# Shaping an antibody Fv against a bacterial cupin

The target was a bacterial cupin type-1 domain-containing protein: MSVPTRHESEVEALDLPGRRLQWLVNNGGIAAAHCSVCRILVAPGDKVSPAHSHPNGEEVIYIMSGSGRVLVAGEVAPVSAGSVVLFPKGAIHMLHNTSAVEMEVVCFFAPPTGLDNYVTHEGVDFPD

The starting Fv, numbered sequentially along each chain, was: VH: EVQLLESGGGLVQPGGSLRLSCAASGFLFGYYLMNWVRQAPGKGLEWVSSIFGNGITIYYADSVKGRFTISRDNSKNTLYLQMNSLRAEDTAVYYCAGAKAYYSFDVWGQGTTVTVSS VL: DIQMTQSPSSLSASVGDRVTITCRSSQRIGYDLNWYQQKPGKAPKLLIFVASRLQSGVPSRFRGSGSETDFTLTISGLQPEDSATYYCQQNLNYPWTFGGGTKVEIK

Folding the sequences together gives this model.
Amino acid sequence: MSVPTRHESEVEALDLPGRRLQWLVNNGGIAAAHCSVCRILVAPGDKVSPAHSHPNGEEVIYIMSGSGRVLVAGEVAPVSAGSVVLFPKGAIHMLHNTSAVEMEVVCFFAPPTGLDNYVTHEGVDFPD
Amino acid sequence: EVQLLESGGGLVQPGGSLRLSCAASGFLFGYYLMNWVRQAPGKGLEWVSSIFGNGITIYYADSVKGRFTISRDNSKNTLYLQMNSLRAEDTAVYYCAGAKAYYSFDVWGQGTTVTVSS
Amino acid sequence: DIQMTQSPSSLSASVGDRVTITCRSSQRIGYDLNWYQQKPGKAPKLLIFVASRLQSGVPSRFRGSGSETDFTLTISGLQPEDSATYYCQQNLNYPWTFGGGTKVEIK
Repeated sequence: MSVPTRHESEVEALDLPGRRLQWLVNNGGIAAAHCSVCRILVAPGDKVSPAHSHPNGEEVIYIMSGSGRVLVAGEVAPVSAGSVVLFPKGAIHMLHNTSAVEMEVVCFFAPPTGLDNYVTHEGVDFPD
Repeated sequence: EVQLLESGGGLVQPGGSLRLSCAASGFLFGYYLMNWVRQAPGKGLEWVSSIFGNGITIYYADSVKGRFTISRDNSKNTLYLQMNSLRAEDTAVYYCAGAKAYYSFDVWGQGTTVTVSS
Repeated sequence: DIQMTQSPSSLSASVGDRVTITCRSSQRIGYDLNWYQQKPGKAPKLLIFVASRLQSGVPSRFRGSGSETDFTLTISGLQPEDSATYYCQQNLNYPWTFGGGTKVEIK
């Protein structure tokens, strides 16, 4: 039995507002029944835009490198390499790279989520 | 302090119309999924309608589709319910309720009473 | 539609008692269940979400448990102010549906 595996270098990146995204698990990545996983790259100063929510599940992000801040349900918190953040089901959120270096993030979703499952909230932004 | 205050209830004949309002204060209204939940006399809770913070994504219970219209004005921190073609079974206390996560209604108003009778 | 069945419909207990309310869903809902308390003439108040997470400001004598189809609200050490009707609510799919309620009275 072969182990389902794929290196991120083999995955085509999608250019989305405020980030580049690679689906690692589901959505063209490795097939899995209960989760989705993507990797995103956020350029210096960029925000994952527009602010959005996941109506059907929750998202956990892990900051691999870089630093910045998150907006979750109206509250702002700083993040850096090694930070974990929960984006609760249905909560409006946004990620902002406030540093001079690229931010790399791994995003986990349960249950599985794709780009067509987002609810966008134009006009929501960080309060500053 | 966090508040939701409903208004616009009253006595109306079958086939009539009412417009409910819900004024919000003390929290970030635009981050909340807003809902109408009703409770008929001596009965349990029934969800009626939801509207997301974006003002565009909307859901209705089947019993009110085509007759009720939910809307919100985030600049005025106000939720609305336009109720048309009212029926006796629409008689209830109408609550506005908000959820910022997990569709858990963590903010409730005190309710406004709608009575539909001949 | 996901139907939510609560039992008992009512109960009477003494201060200090442990009371248990059950909620059963017509299909598997994972942990997508909330509990509310409603006192006479008042709006409901959120007690528990995600089946077991206690809402801020709710006394620790309230505990939620269960998953999928079978859920329980437990009040350990019943207090006079706990006299109310309790509702479960599923949040997996629209329409959001509530249980029929459980009225808790103090003897």

Every structure here was computed, and every binding outcome was predicted from those models rather than measured.

## The CDR3 loops and target Lys89

The first mutant combined VH A101K with VL D32Y. VH Ala101 had rested against target Pro88, and VL Asp32 had formed a salt bridge with target Lys89. The mutant was predicted to associate far less readily than the starting design, which remained the running best. No reliable binding orientation emerged. Adding a long, positive side chain near target Lys89 while removing its counter-charge may have been the problem.

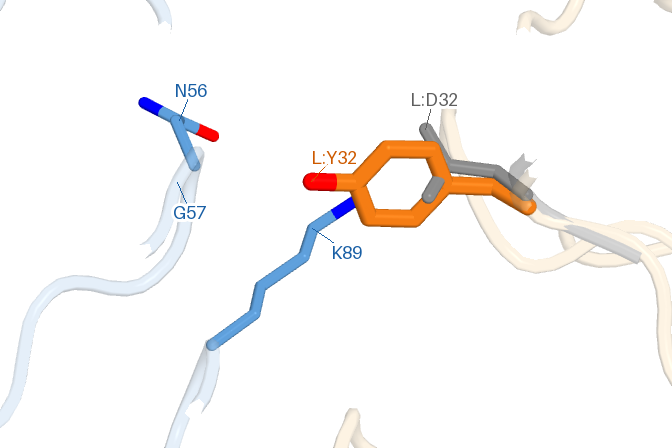
VL D32Y overlaid on the earlier pose near target Asn56, Gly57 and Lys89, with the old side chain gray, the new one orange and target residues blue. Only one of the repeated predictions is pictured each time, with dashes for its possible hydrogen bonds; the discussion ignores those that don't recur across predictions.

Next came VH Y103G with VL N91D. VH Tyr103 had touched target Pro55 and Lys89 and hydrogen-bonded to the Pro55 backbone, while the VL Asn91 backbone had bonded to Lys89. Predicted binding strength was far lower than for the running best. The complex was too uncertain to interpret, though glycine would plausibly leave a hole where the ring had been.

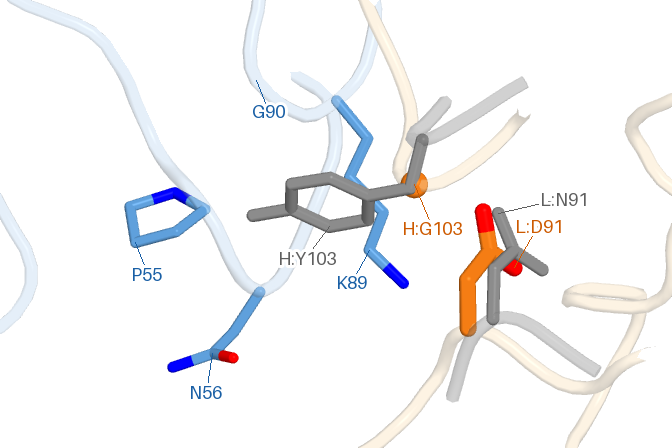
VH Y103G and VL N91D beside target Pro55, Asn56, Lys89 and Gly90.

## CDR-H1, CDR-H2 and the CDR-L3 edge

VH Y31R was paired with VH N54Y. VH Tyr31 had lain against target Ala73, Gly74, Ile92 and Val124, and VH Asn54 had hydrogen-bonded with target Thr120 and His121. The mutant was computed to lose a great deal of affinity, and it could not be placed with confidence. Likely costs were a charge on a nonpolar patch and the loss of a compact hydrogen-bonding group.

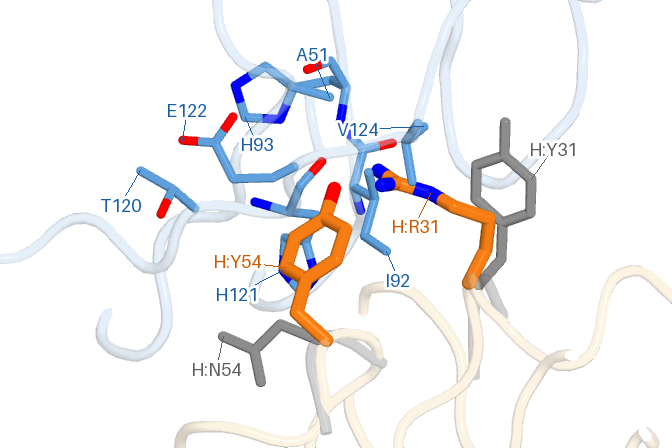
VH Y31R and N54Y overlaid on the earlier pose near target Ile92, Thr120, His121 and Val124.

Another mutant carried VH Y31F, on that same patch, and VL L92V, where leucine had only grazed target Lys89. The predicted verdict was stabilizing for binding, and this became the running best. VH Phe31 kept the tyrosine's contacts and added target Leu71, VH Tyr102 gained packing against target Glu58, and VL Val92 stayed peripheral. A ring without a hydroxyl probably suited the greasy surface, although the two mutations were not separated.

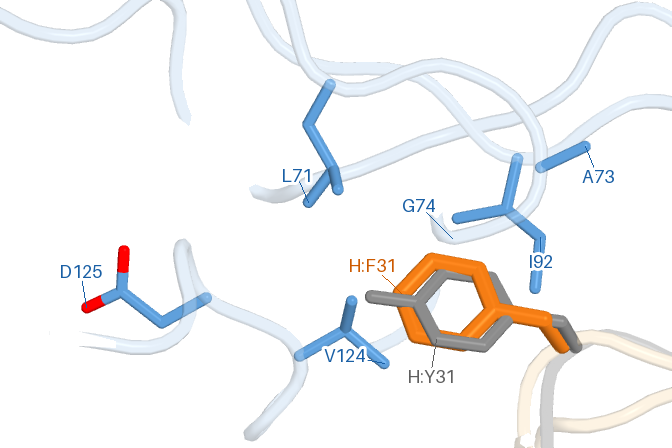
VH Y31F among target Leu71, Ala73, Gly74, Ile92 and Val124.

VH F52E, VH T57S and VL N91P went in together. VH Phe52 had contacted target Pro55, Val119 and His121, VH Thr57 had brushed Val119, and VL Asn91 had its backbone bond to target Lys89. Introducing them gave a large improvement in modelled binding, and all three were carried forward. VH Glu52, VH Ser57 and VL Pro91 only skimmed target His121, Val119 and Lys89, respectively. VH Tyr103 picked up target Gly90 but lost its hydrogen bond to Pro55. These contacts did not explain the gain.

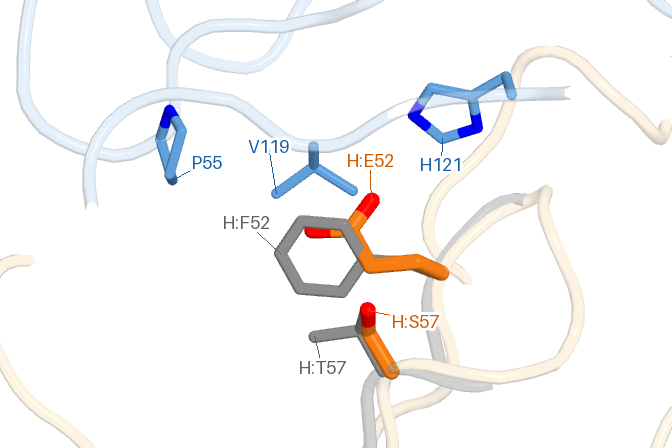
VH F52E and T57S facing target Pro55, Val119 and His121.

## Around target Glu58 and Lys89

VH L28D came with VH Y102R. VH Leu28 had touched target Gly74. VH Tyr102 had hydrogen-bonded to target Glu58, leaned on Glu58, Pro88 and Lys89, and paired backbone to backbone with Lys89. Binding was expected to be far weaker than the running best's. No dependable complex was found, so arginine apparently could not stand in for the ring despite the nearby acid, or the new aspartate carried its own cost.

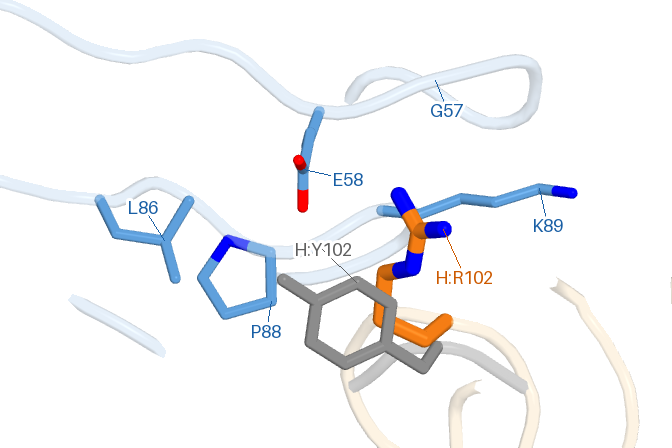
VH Y102R overlaid on the earlier pose near target Glu58, Leu86, Pro88 and Lys89.

VH Y102N replaced the same tyrosine, alongside VL P91R, where proline had scarcely met target Lys89. In the prediction, this mutant associated far less readily than the running best. VH Asn102 kept only the backbone pairing, while the backbones of VL Arg91 and Val92 gained hydrogen bonds to target Lys89. Those bonds seemingly could not repay the lost ring packing and the link to target Glu58.

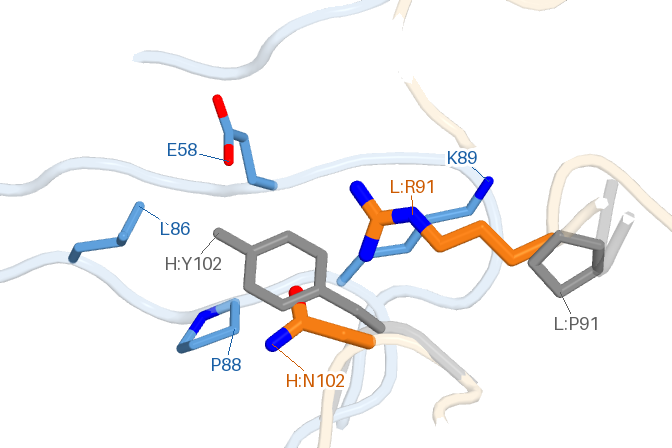
VH Y102N and VL P91R with target Glu58, Leu86, Pro88 and Lys89.

VL D32F and VL V92D changed the aspartate that salt-bridged target Lys89 and the valine that grazed it. Computed binding strength was higher, making this the running best. VL Phe32 packed against the lysine, and VL Asp92 hydrogen-bonded to it through its backbone. Lysine has a long hydrocarbon stem that a ring can cover, and the relocated acid may have kept the surroundings favorably negative.

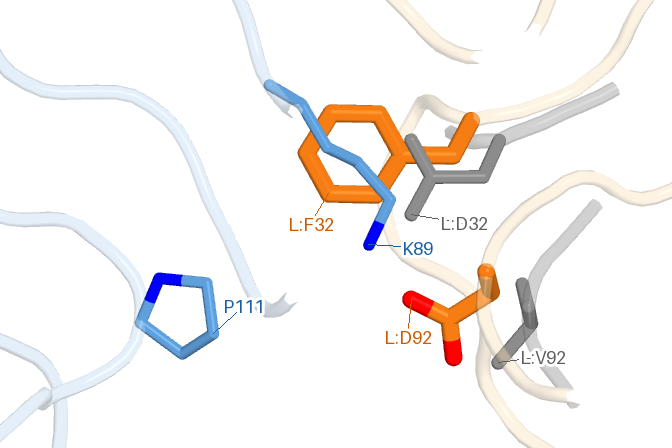
VL D32F and V92D near target Lys89 and Pro111.

VH Y102F with VL F32E removed the hydroxyl that bonded to target Glu58 and the ring that covered target Lys89. The mutant was predicted to lose affinity and was not kept. VH Phe102 touched target Leu86 and Pro88 and retained its backbone bond, but no longer engaged Glu58. VL Glu32 both packed against and salt-bridged target Lys89. Restoring an ion pair apparently did not make up for what had been removed.

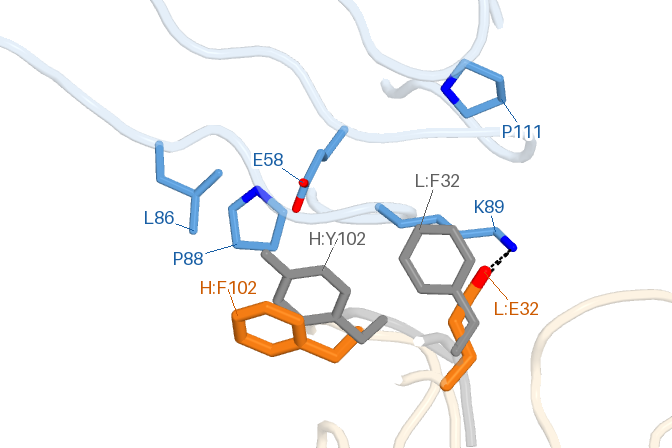
VH Y102F and VL F32E with target Glu58, Leu86, Pro88 and Lys89.

## The VH flanks and the VL rim

VH S57G was combined with VL D92Y. The serine had lightly touched target Val119, and the aspartate's backbone had bonded to target Lys89. The pair came out as destabilizing for modelled binding. VL Tyr92 kept the backbone bond, but VH Gly57 made no consistent contact, and VH Asn54 lost its backbone bond to target His121. Glycine may have loosened CDR-H2, and losing the VL acid may also have mattered.

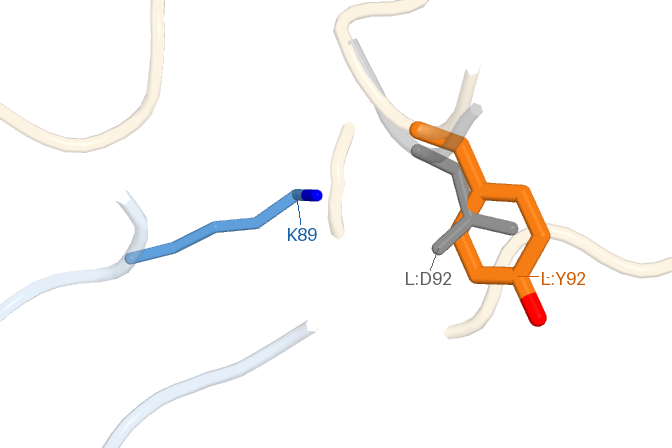
VL D92Y beside target Lys89.

VH F31Y and VH E52F restored two starting residues. In the running best, VH Phe31 had covered the target patch around Leu71 and Ile92, and VH Glu52 had settled against target Val119. Expected binding was far weaker, with no trustworthy placement on the target. That agreed with the earlier gains involving these positions, without showing which reversal cost more.

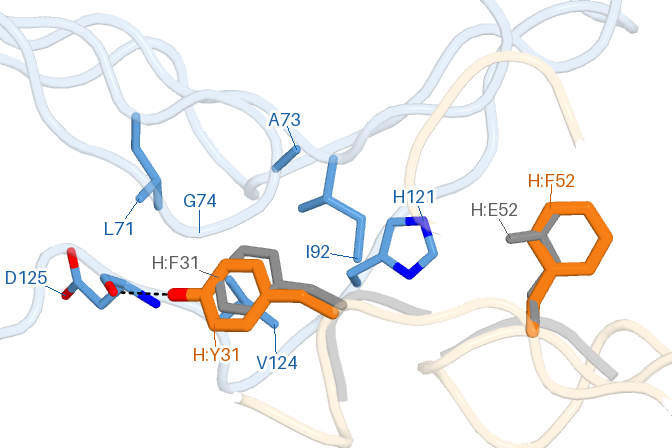
VH F31Y and E52F near target Leu71, Ile92, His121 and Val124.

VH L28Y and VH K100W put aromatics where leucine had met target Gly74 and lysine had met target Ala73. The result was a steep decline in predicted binding. The binding geometry was unresolved, but the larger, stiffer side chains may have crowded this target loop.

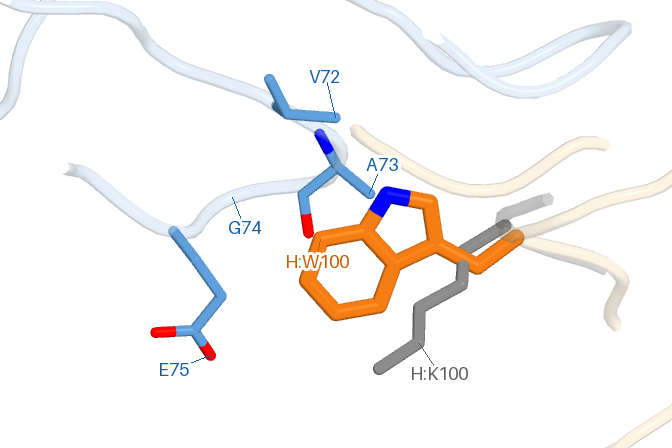
VH K100W overlaid on the earlier pose along target Val72, Ala73, Gly74 and Glu75.

VL F32L and VL P91I replaced the ring lying on target Lys89 and the proline just within its reach. This mutant was modelled as associating less readily than the running best. VL Leu32 still packed against the lysine and VL Ile91 still hardly touched it, so the contacts gave no explanation. An aromatic face or proline's rigidity might have been missed.

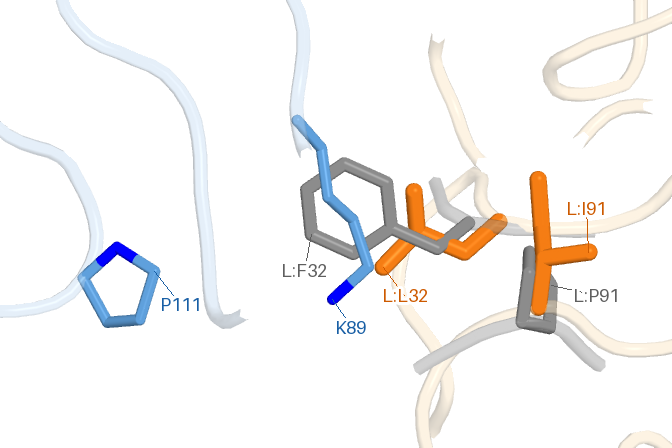
VL F32L and P91I near target Lys89 and Pro111.

## Across the three VH loops

VH F31I, VH Y103W and VL P91Y were tried together. VH Phe31 had occupied the nonpolar patch, VH Tyr103 had contacted target Pro55, Lys89 and Gly90, and VL Pro91 had brushed Lys89. Predicted binding strength fell far below the running best's. Without a reliable complex, a poor shape fit at any of the three sites was only a guess.

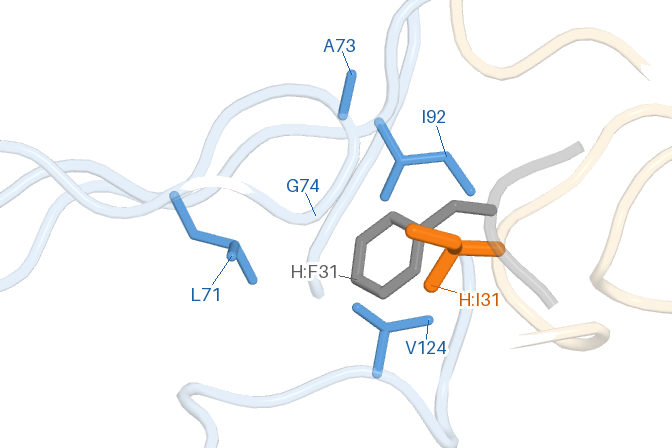
VH F31I among target Leu71, Ala73, Gly74, Ile92 and Val124.

VH G53Y and VH N54Y changed a glycine that just reached target His121 and the asparagine bonded to target Thr120 and His121. The mutant was expected to lose much of its affinity, and its orientation was uncertain. As with the earlier VH N54Y mutant, lost hydrogen bonding was a plausible cause, and replacing glycine may also have strained the turn.

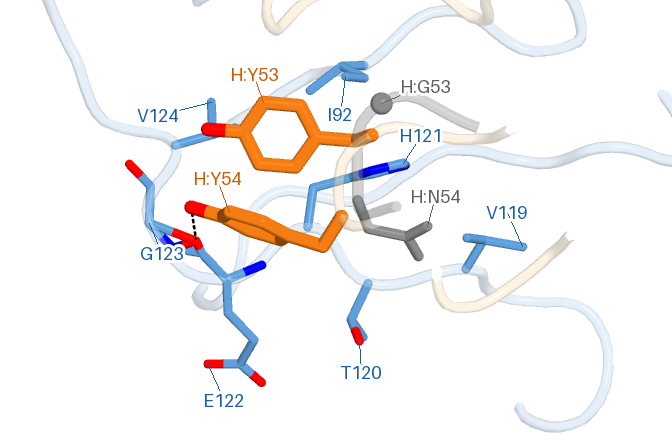
VH G53Y and N54Y near target Val119, Thr120, His121 and Glu122.

VH K100N and VH Y103D altered the lysine against target Ala73 and the tyrosine against target Pro55, Lys89 and Gly90. The computed effect on binding was strongly destabilizing. No convincing complex emerged. As with glycine earlier, a small residue at VH 103 probably could not supply the ring's packing.

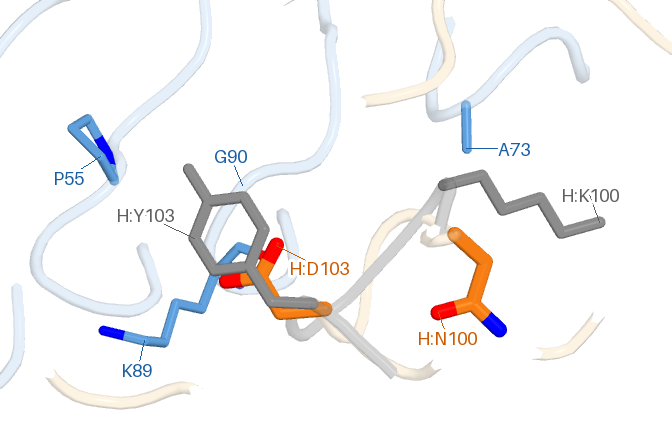
VH K100N and Y103D overlaid on the earlier pose near target Pro55, Ala73, Lys89 and Gly90.

## The whole interface

The best design overall carried VH Y31F, F52E and T57S with VL D32F, N91P and L92D. It had a confidently modelled interface and was predicted to bind far better than the start.

Its sequence was: VH: EVQLLESGGGLVQPGGSLRLSCAASGFLFGFYLMNWVRQAPGKGLEWVSSIEGNGISIYYADSVKGRFTISRDNSKNTLYLQMNSLRAEDTAVYYCAGAKAYYSFDVWGQGTTVTVSS VL: DIQMTQSPSSLSASVGDRVTITCRSSQRIGYFLNWYQQKPGKAPKLLIFVASRLQSGVPSRFRGSGSETDFTLTISGLQPEDSATYYCQQPDNYPWTFGGGTKVEIK

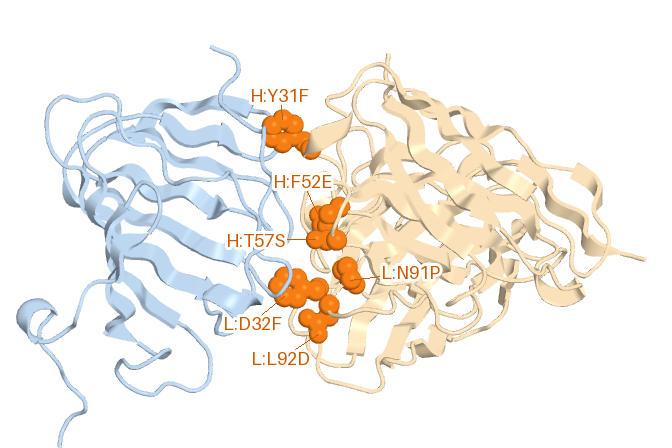
The whole final complex, with the target pale blue, the binder pale orange and side chains that differ from the start as orange spheres.

The predictions favored a binder that surrounded target Lys89. That meant tyrosine at VH 102 to reach target Glu58, tyrosine at VH 103 against target Pro55, and a small alanine at VH 101 against target Pro88. On the VL side, it meant an aromatic Phe32, a rigid Pro91 and an acidic Asp92.

Elsewhere, they favored VH Phe31 on the target's nonpolar patch, VH Leu28 and Lys100 along target Gly74 and Ala73, and a compact, polar VH Asn54 at target Thr120 and His121. VH Glu52 and Ser57 belonged to the favored set despite modest contacts.

The changes to avoid, by these predictions, were replacing either contacting CDR-H3 tyrosine, putting charge on the nonpolar patch, and adding bulky rings at VH 28, 53, 54 or 100. Since every mutant changed more than one residue, each preference was inferred from combinations.